# Side-chain substitutions in a minibinder against a hemerythrin-like protein

The target was a hemerythrin-like domain-containing protein from saccharomyceta.

Target sequence: MSDQCDTKNSNDTAPSQGAEVDCDKPEKELPKLTPAEFRVYNRLAEHMDYFHNHFRHSWNELYTACSDNKRPSGVSIRQFLNMGSQFLSQLNVHHSIEEQSIFPVLAKKMPEFKKEVHLLKQHKEIHKGMDRLEAYLMDCRSGEKELRLDEMKKVMDSFGKVLWDHLDDEVKTLRAENMRKYWTQEEMRRLPI

Starting minibinder sequence: MKNIIFYIEKELFEFLDKLSGKSFEELIEILMKLYKKFMGNHKDHKKQVKKAFKILLKVLKKN

Structure prediction before any mutation:
Amino acid sequence: MSDQCDTKNSNDTAPSQGAEVDCDKPEKELPKLTPAEFRVYNRLAEHMDYFHNHFRHSWNELYTACSDNKRPSGVSIRQFLNMGSQFLSQLNVHHSIEEQSIFPVLAKKMPEFKKEVHLLKQHKEIHKGMDRLEAYLMDCRSGEKELRLDEMKKVMDSFGKVLWDHLDDEVKTLRAENMRKYWTQEEMRRLPI
Amino acid sequence: MKNIIFYIEKELFEFLDKLSGKSFEELIEILMKLYKKFMGNHKDHKKQVKKAFKILLKVLKKN
């Protein structure tokens, strides 16, 4: 399905249809979706937000303890380290599934999910921060370091902003308003996701 | 379609929630039962199931 506004742009490297002439106008507004159509187009955003809210909760449990400089009542040092490792394991599984099984499918029609664009760059930066946190937790578990919640907070702060931005940016990209630009309702129903 | 990837991920998250306090033998038993259940229940999606379990195993090896 071609968009009349983008059929031109690449005369020096790609075929063009001349739609570039009208780029000074706002994007055309698409017809409003009925509630039933909205649910079809918003399906992936709703499922993704389910997982993302889990990560927000898990992050906040760890981060609140670090910010308050106090482990939760009744939680041993080993149990707290296990909470951190579980957060990282689940986030690792989540991002790996996205990169191997979700993003490649969406990238067939959506530029937002191709390599070296915003969302995947965020993944790379988040992974670097996850590696730093994992190393810190491993050092604490091995006895190489004593757990210091102010030090753990510094590690979390090194990637917390990009993580939280990503949790929002990805769902926004998957929302019905954007998905309808690329997929028909039938295609949405048949996505192997 | 049944949202197969999201469903698989939810099950893997529940498995990861159960790791604390379990012996290696208990975790292997739980993992094998989960794999068998997925392969039996999702015969049309065997590649996706195998891919997800490969991911899970990789993450578990780091720990």

All structures and binding outcomes here were estimated by computation, and none was measured.

## The binder's N-terminal loop and helix 3

The first variant combined N3->H, K51->R and N63->Q, and scored above the starting design. In the binder's N-terminal loop, N3 had hydrogen-bonded to target R43 and H47. H3 let go of H47 but kept the R43 bond, lay against target R43, R189 and I193, and hydrogen-bonded to the backbone of target L191. Binder R51 and Q63 repeated their predecessors' contacts with target Q100 and S89. The ring's reach toward the target's C-terminal tail may have helped, though no substitution was tested alone. All three were kept, making this design the incumbent, or running best.

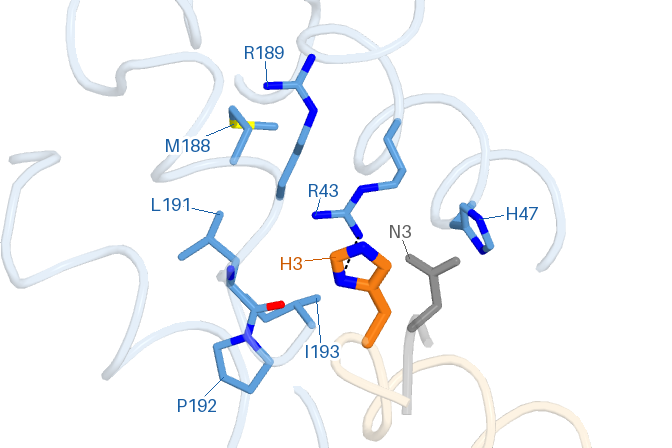
Binder N3->H near target R43, H47 and the tail from M188 to I193, with the old side chain gray, the new one orange and target residues blue. These views use one predicted model apiece and draw its polar contacts as dashes; some don't hold up in repeat predictions, and the text doesn't count them.

Q48->K, in binder helix 3, scored level with the incumbent. The glutamine had no steady partner, whereas the lysine rested on target P192. Elsewhere, binder K62 lost its salt bridge to target E134. The new contact brought no net benefit, and Q48 stayed.

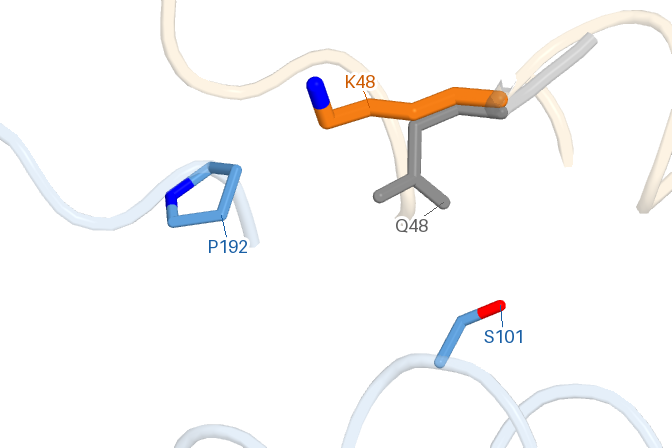
Binder Q48->K beside target S101 and P192.

## The contact face of helix 1

Together, E9->M, L12->Q and D17->E gave a large predicted loss. In the incumbent's helix 1, E9 lay against target F51, H94 and I97 and hydrogen-bonded to H94. Binder L12 grazed target V93 and I97, and binder D17 bonded to target Q90. The variant could not be placed reliably on the target, so its contacts were unknown. Methionine's poor hydrogen bonding was one possible cause.

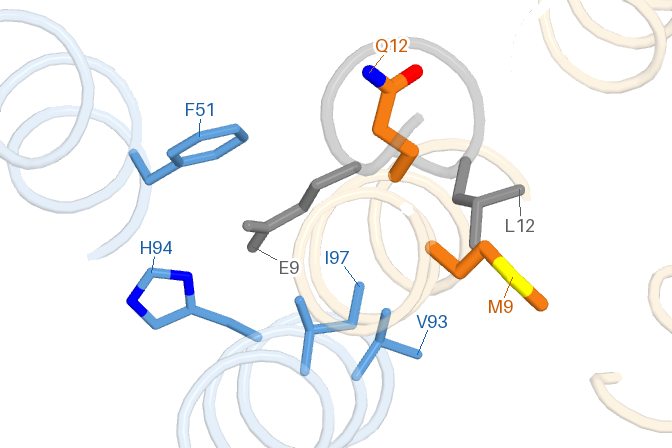
Binder E9->M and L12->Q, laid onto the incumbent's pose, with target F51, V93, H94 and I97.

On its own, E9->V scored far below the incumbent. Valine still touched target F51 and I97, but both the packing and the hydrogen bond with target H94 disappeared. Short, branched and nonpolar, it probably could not do the glutamate's double job of crossing a hydrophobic surface and delivering a polar tip to the histidine.

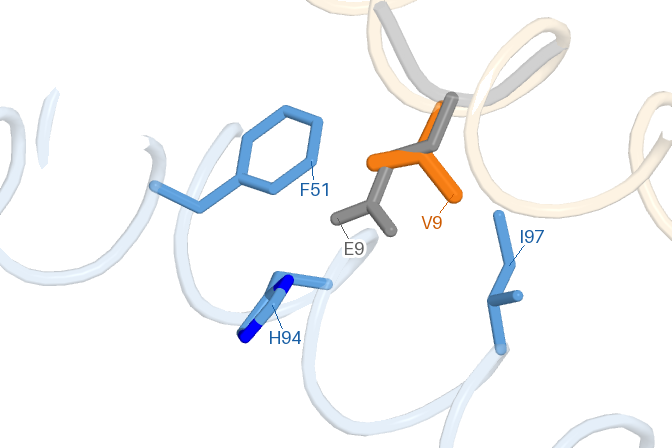
Binder E9->V among target F51, H94 and I97.

L16->S was predicted to diminish binding sharply. Binder L16 had rested on target Q90, with its backbone bonded to target Q86, and the serine variant had no dependable bound arrangement. Serine offers little nonpolar surface and favors helices less than leucine, so either the interface or the binder's own helix may have suffered.

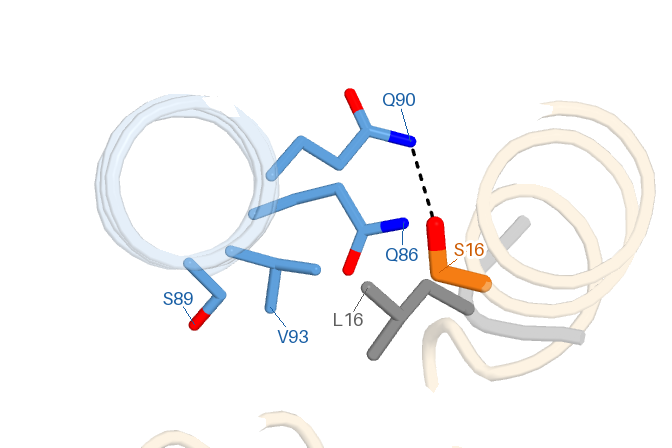
Binder L16->S near target Q86, S89, Q90 and V93.

The combination of K10->R, F13->Q and L16->N was far inferior by the score. Binder F13 had nestled among target F51, H54, F55, Q90 and H94, whereas Q13 reached only target Q90 and V93. Binder R10 kept target Y50 but lost F51, and binder N16 traded packing on target Q90 for packing and a hydrogen bond at S89. New polar contacts apparently could not replace buried hydrophobic surface, although the blame could not be divided.

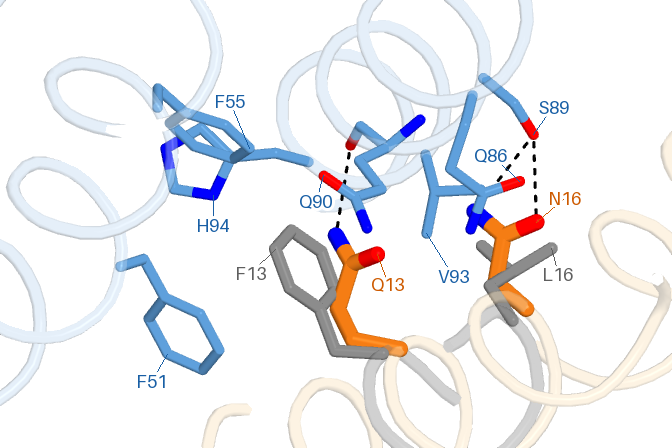
Binder F13->Q and L16->N with target F51, F55, Q86, S89, Q90, V93 and H94.

## Position 3 and the edges of the interface

A variant with H3->F, D17->E and K43->P outperformed the incumbent in silico. Binder F3 gave up the histidine's hydrogen bonds and its contact with target R189, settling against target R43, L44, L191 and I193. Those leucines and the isoleucine form a nonpolar patch that should suit a phenyl ring. The longer binder E17 kept the bond to target Q90 and also leaned on Q86. Binder loop position 43 had no steady target contact before or after. Meanwhile, the backbone bonds of binder I4 and I5 moved from target P192 to I193. The gain belonged to the set, and all three substitutions entered the new incumbent.

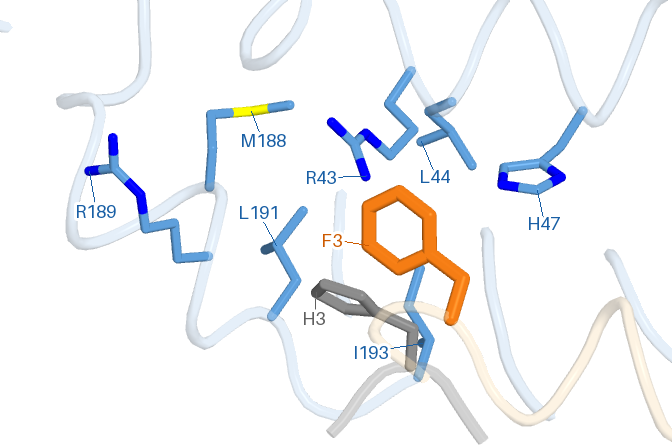
Binder H3->F with target R43, L44, H47, M188, R189, L191 and I193.

With K2->R, F3->V and R51->I, the design scored far below the incumbent. Binder V3 touched target L44, H47 and I193 but no longer reached R43 or L191, and binder I5 lost its backbone bond to target I193. Binder position 2 merely shifted its glancing contact from target R43 to H47, while binder I51 still lay on target Q100. The smaller side chain at position 3 may have left the tail less well held.

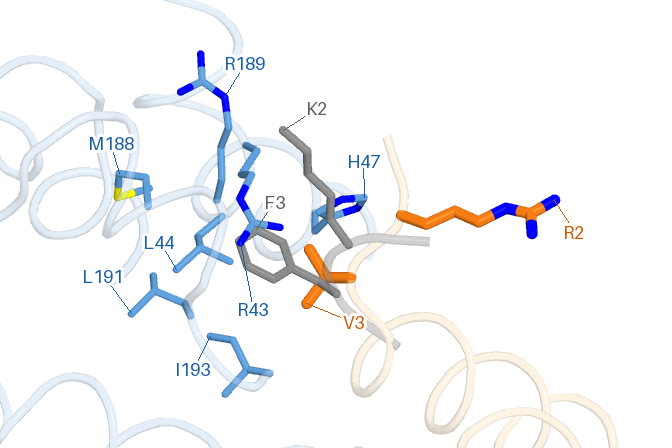
Binder F3->V and K2->R near target R43, L44, H47, L191 and I193.

A large predicted loss followed F3->V, L16->E and K62->Q. This time binder V3 retained only target R43 and I193, and both I4 and I5 of the binder lost their backbone bonds to I193. Binder E16 had no steady partner where leucine had covered target S89 and Q90. Binder Q62 bonded to target Q100 in place of the lysine's salt bridges to D131 and E134. With so many regions disturbed, no single cause stood out.

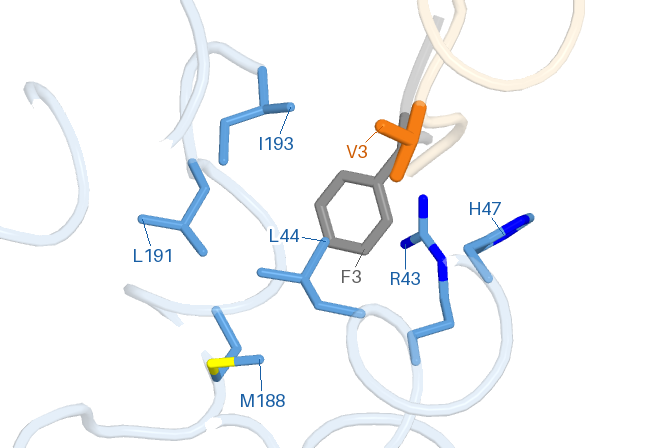
Binder F3->V beside target R43, L44, H47, M188, L191 and I193.

## Helix 3 and its surroundings

L16->I, Q48->E and I55->R together underperformed badly in silico. Binder I55 had fitted against target V93, S96, I97 and Q100. Arginine kept V93 and I97 and hydrogen-bonded to Q100, but lost S96 and brought a charge to a partly nonpolar surface, which may have been costly. Binder I16 added target Q86 to the leucine's contacts, and binder E48 lost the glutamine's faint touch on target P192. Farther away, binder F3 slipped off target L44, L191 and I193.

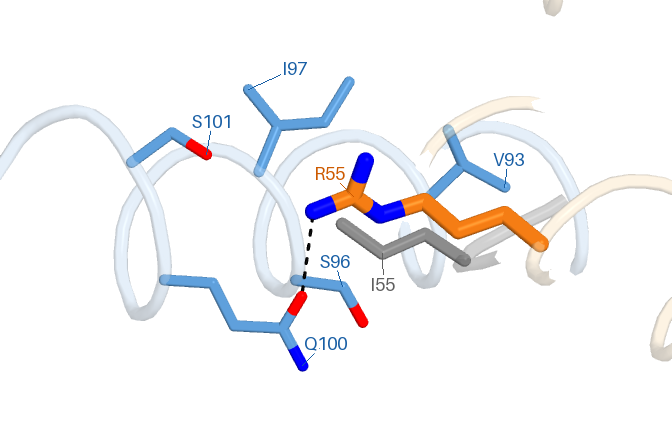
Binder I55->R against target V93, S96, I97, Q100 and S101.

Q48->K, tried again on the newer incumbent, scored far below it. Binder Q48 only brushed target P192, yet the lysine variant yielded no trustworthy complex. The contacts did not explain this. Since the same substitution had been neutral earlier, its predicted effect seemed to depend on the surrounding sequence.

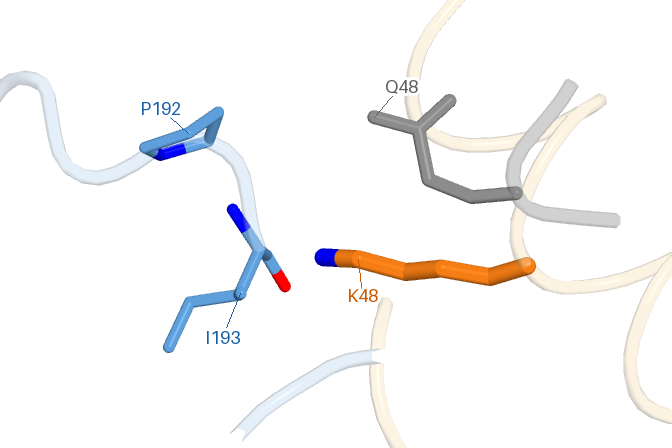
Binder Q48->K, laid onto the incumbent's pose, near target P192 and I193.

L56->R was predicted to diminish binding greatly. Binder L56 had made only marginal contact with target V93, and the variant's position on the target was uncertain. So slight a contact hardly accounted for the loss. The leucine may instead have supported the binder's own helix packing, where a charge would fit poorly.

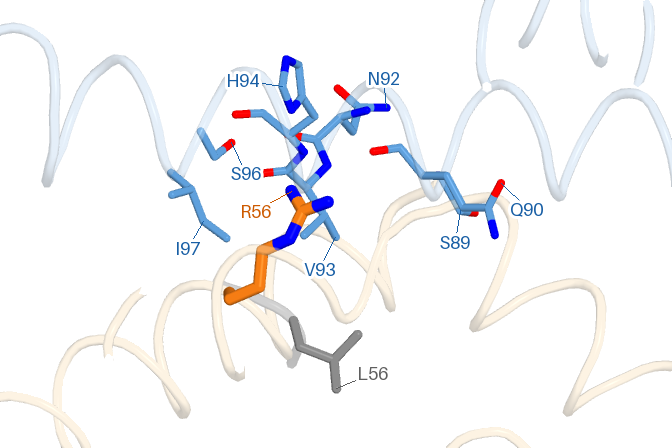
Binder L56->R, laid onto the incumbent's pose, beside the target helix from S89 to I97.

## Helix 1 and the target's C-terminal tail

The variant carrying I5->V, F6->K and E9->Q was far inferior by the score. Binder F6 had sat among target L44, H47, M48, F51 and I102, of which lysine kept only H47 and F51. Binder V5 still touched target I102 and I193, but lost I97, S101 and the backbone bond to I193. Binder Q9 reproduced all the glutamate's contacts. The likelier cause was therefore poorer filling of the hydrophobic groove by positions 5 and 6.

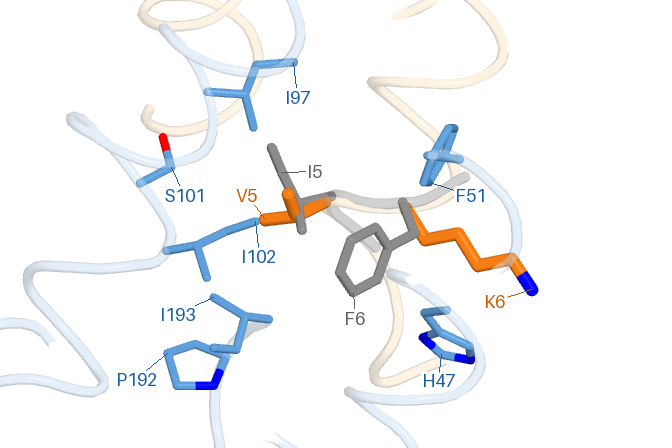
Binder F6->K and I5->V with target H47, F51, I97, S101, I102, P192 and I193.

F3->H, I4->A and L16->M produced a predicted loss. Binder H3 stayed on target R43 and bonded to the backbone of R189, but left the nonpolar patch of L44, L191 and I193. The backbone bonds from binder positions 4 and 5 to target I193 also went. Binder M16 preserved the leucine's packing and added target V93, so the looser hold on the tail seemed the more plausible explanation.

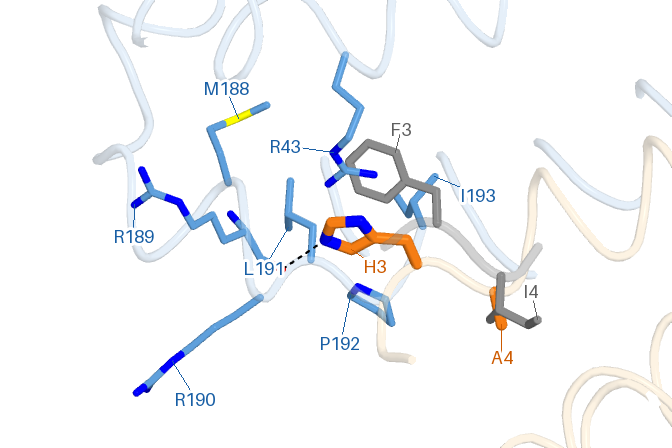
Binder F3->H and I4->A with target R43 and the tail from M188 to I193.

Combining F3->G, E9->R and F13->Q put the design far below the incumbent on score, with no reliable docking arrangement. Binder F3 had covered the patch around target L191, and binder F13 the cluster around target F51 and F55. Both rings were now gone, and a long cation replaced the glutamate that bonded to target H94. Any of these changes could have contributed.

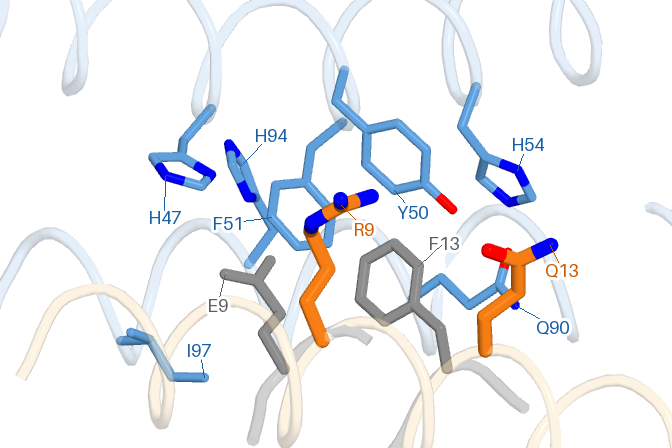
Binder F13->Q and E9->R, laid onto the incumbent's pose, with target H47, Y50, F51, H54, Q90, H94 and I97.

## Polar positions across the interface

K2->H, E17->S and K62->R underperformed by a wide margin in silico. In the incumbent, binder K2 skimmed target R43, binder E17 engaged target Q86 and Q90, and binder K62 paired with target D131 and E134. The variant's binding mode was unresolved. Serine may have been too short to reach Q90, but that remained a guess.

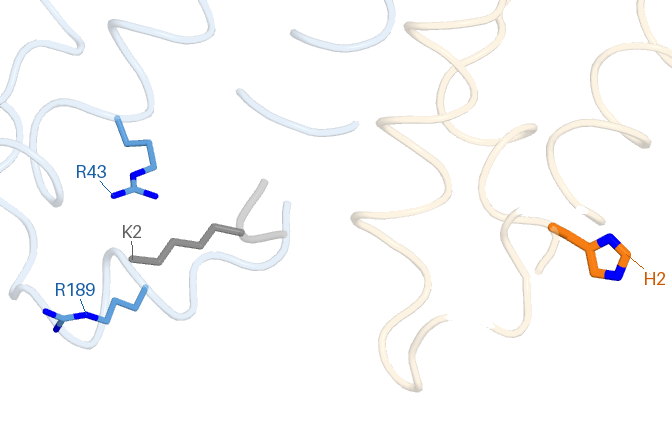
Binder K2->H, laid onto the incumbent's pose, near target R43 and R189.

I4->A, E9->Q and K62->S left the score about unchanged, and the incumbent stood. Binder Q9 again matched the glutamate's packing and its bond to target H94, suggesting that length and hydrogen bonding mattered more than charge. Binder S62 lost the salt bridges, and binder A4 lost the backbone bond to target I193. Binder F3 shifted from target L44, L191 and I193 to P192, to which binder I5 now bonded. The tail could apparently be held in more than one way.

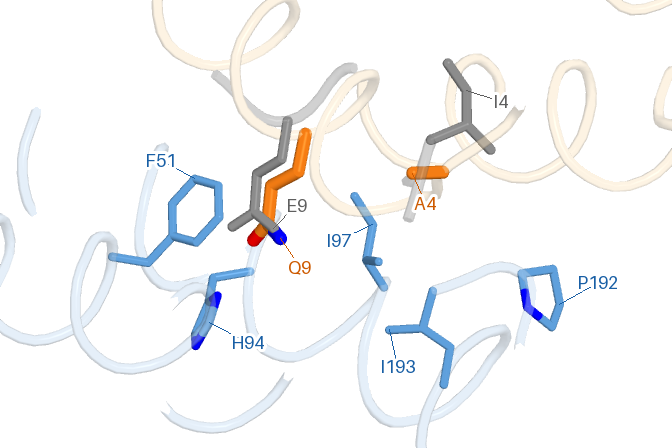
Binder E9->Q and I4->A with target F51, H94, I97, P192 and I193.

K2->Q alone scored above the incumbent and replaced it. Where binder K2 had only grazed target R43, the glutamine hydrogen-bonded to the backbone of target M188. The neutral amide probably helped both by making that bond and by removing a positive charge near target R43 and R189.

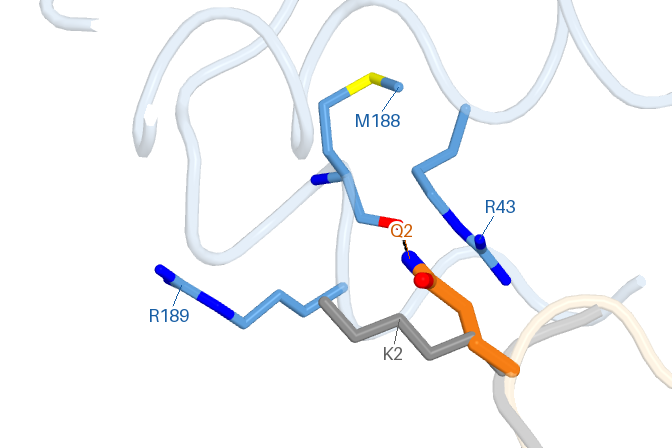
Binder K2->Q with target R43, M188 and R189.

## The interface as a whole

That variant was the best overall, scoring far above the start with a confidently predicted interface. Its net substitutions were K2->Q, N3->F, D17->E, K43->P, K51->R and N63->Q.

Final minibinder sequence: MQFIIFYIEKELFEFLEKLSGKSFEELIEILMKLYKKFMGNHPDHKKQVKRAFKILLKVLKKQ

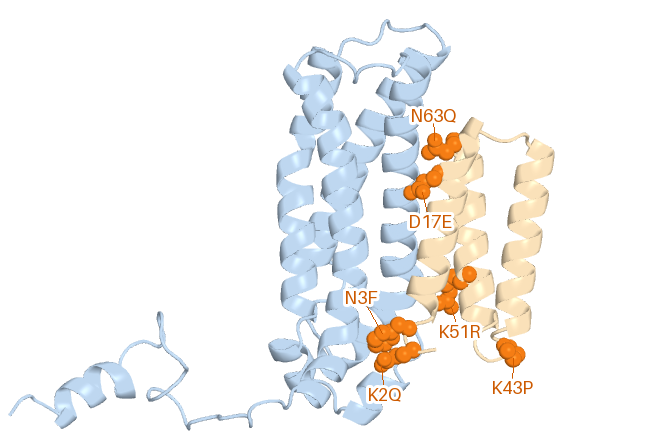
The final complex, with the target pale blue, the binder pale orange and side chains that differ from the start as orange spheres.

The predictions favored large nonpolar side chains along the center of the interface. Binder F3 covered target L44, L191 and I193, binder I5 and F6 filled the groove around target I102, and binder F13 sat against target F51 and F55. Binder I55 and V59 lined the target helix bearing V93. Most of the evidence for these positions came from combined substitutions, and V59 was never varied. Single substitutions supported binder L16 and L56 more directly, though perhaps partly through the binder's fold.

Among polar positions, the predictions favored a neutral amide at binder position 2 and a long hydrogen-bonding side chain at position 9, glutamate or apparently glutamine, to meet target H94. The best design also kept an acid at position 17 for target Q90 and a backbone bond to the target's tail, while the salt bridges of binder K62 appeared dispensable in one combination. The predictions argued against shrinking the aromatic anchors, putting charged or small polar residues at the nonpolar positions, and using valine at position 9 or, in the later design, lysine at position 48.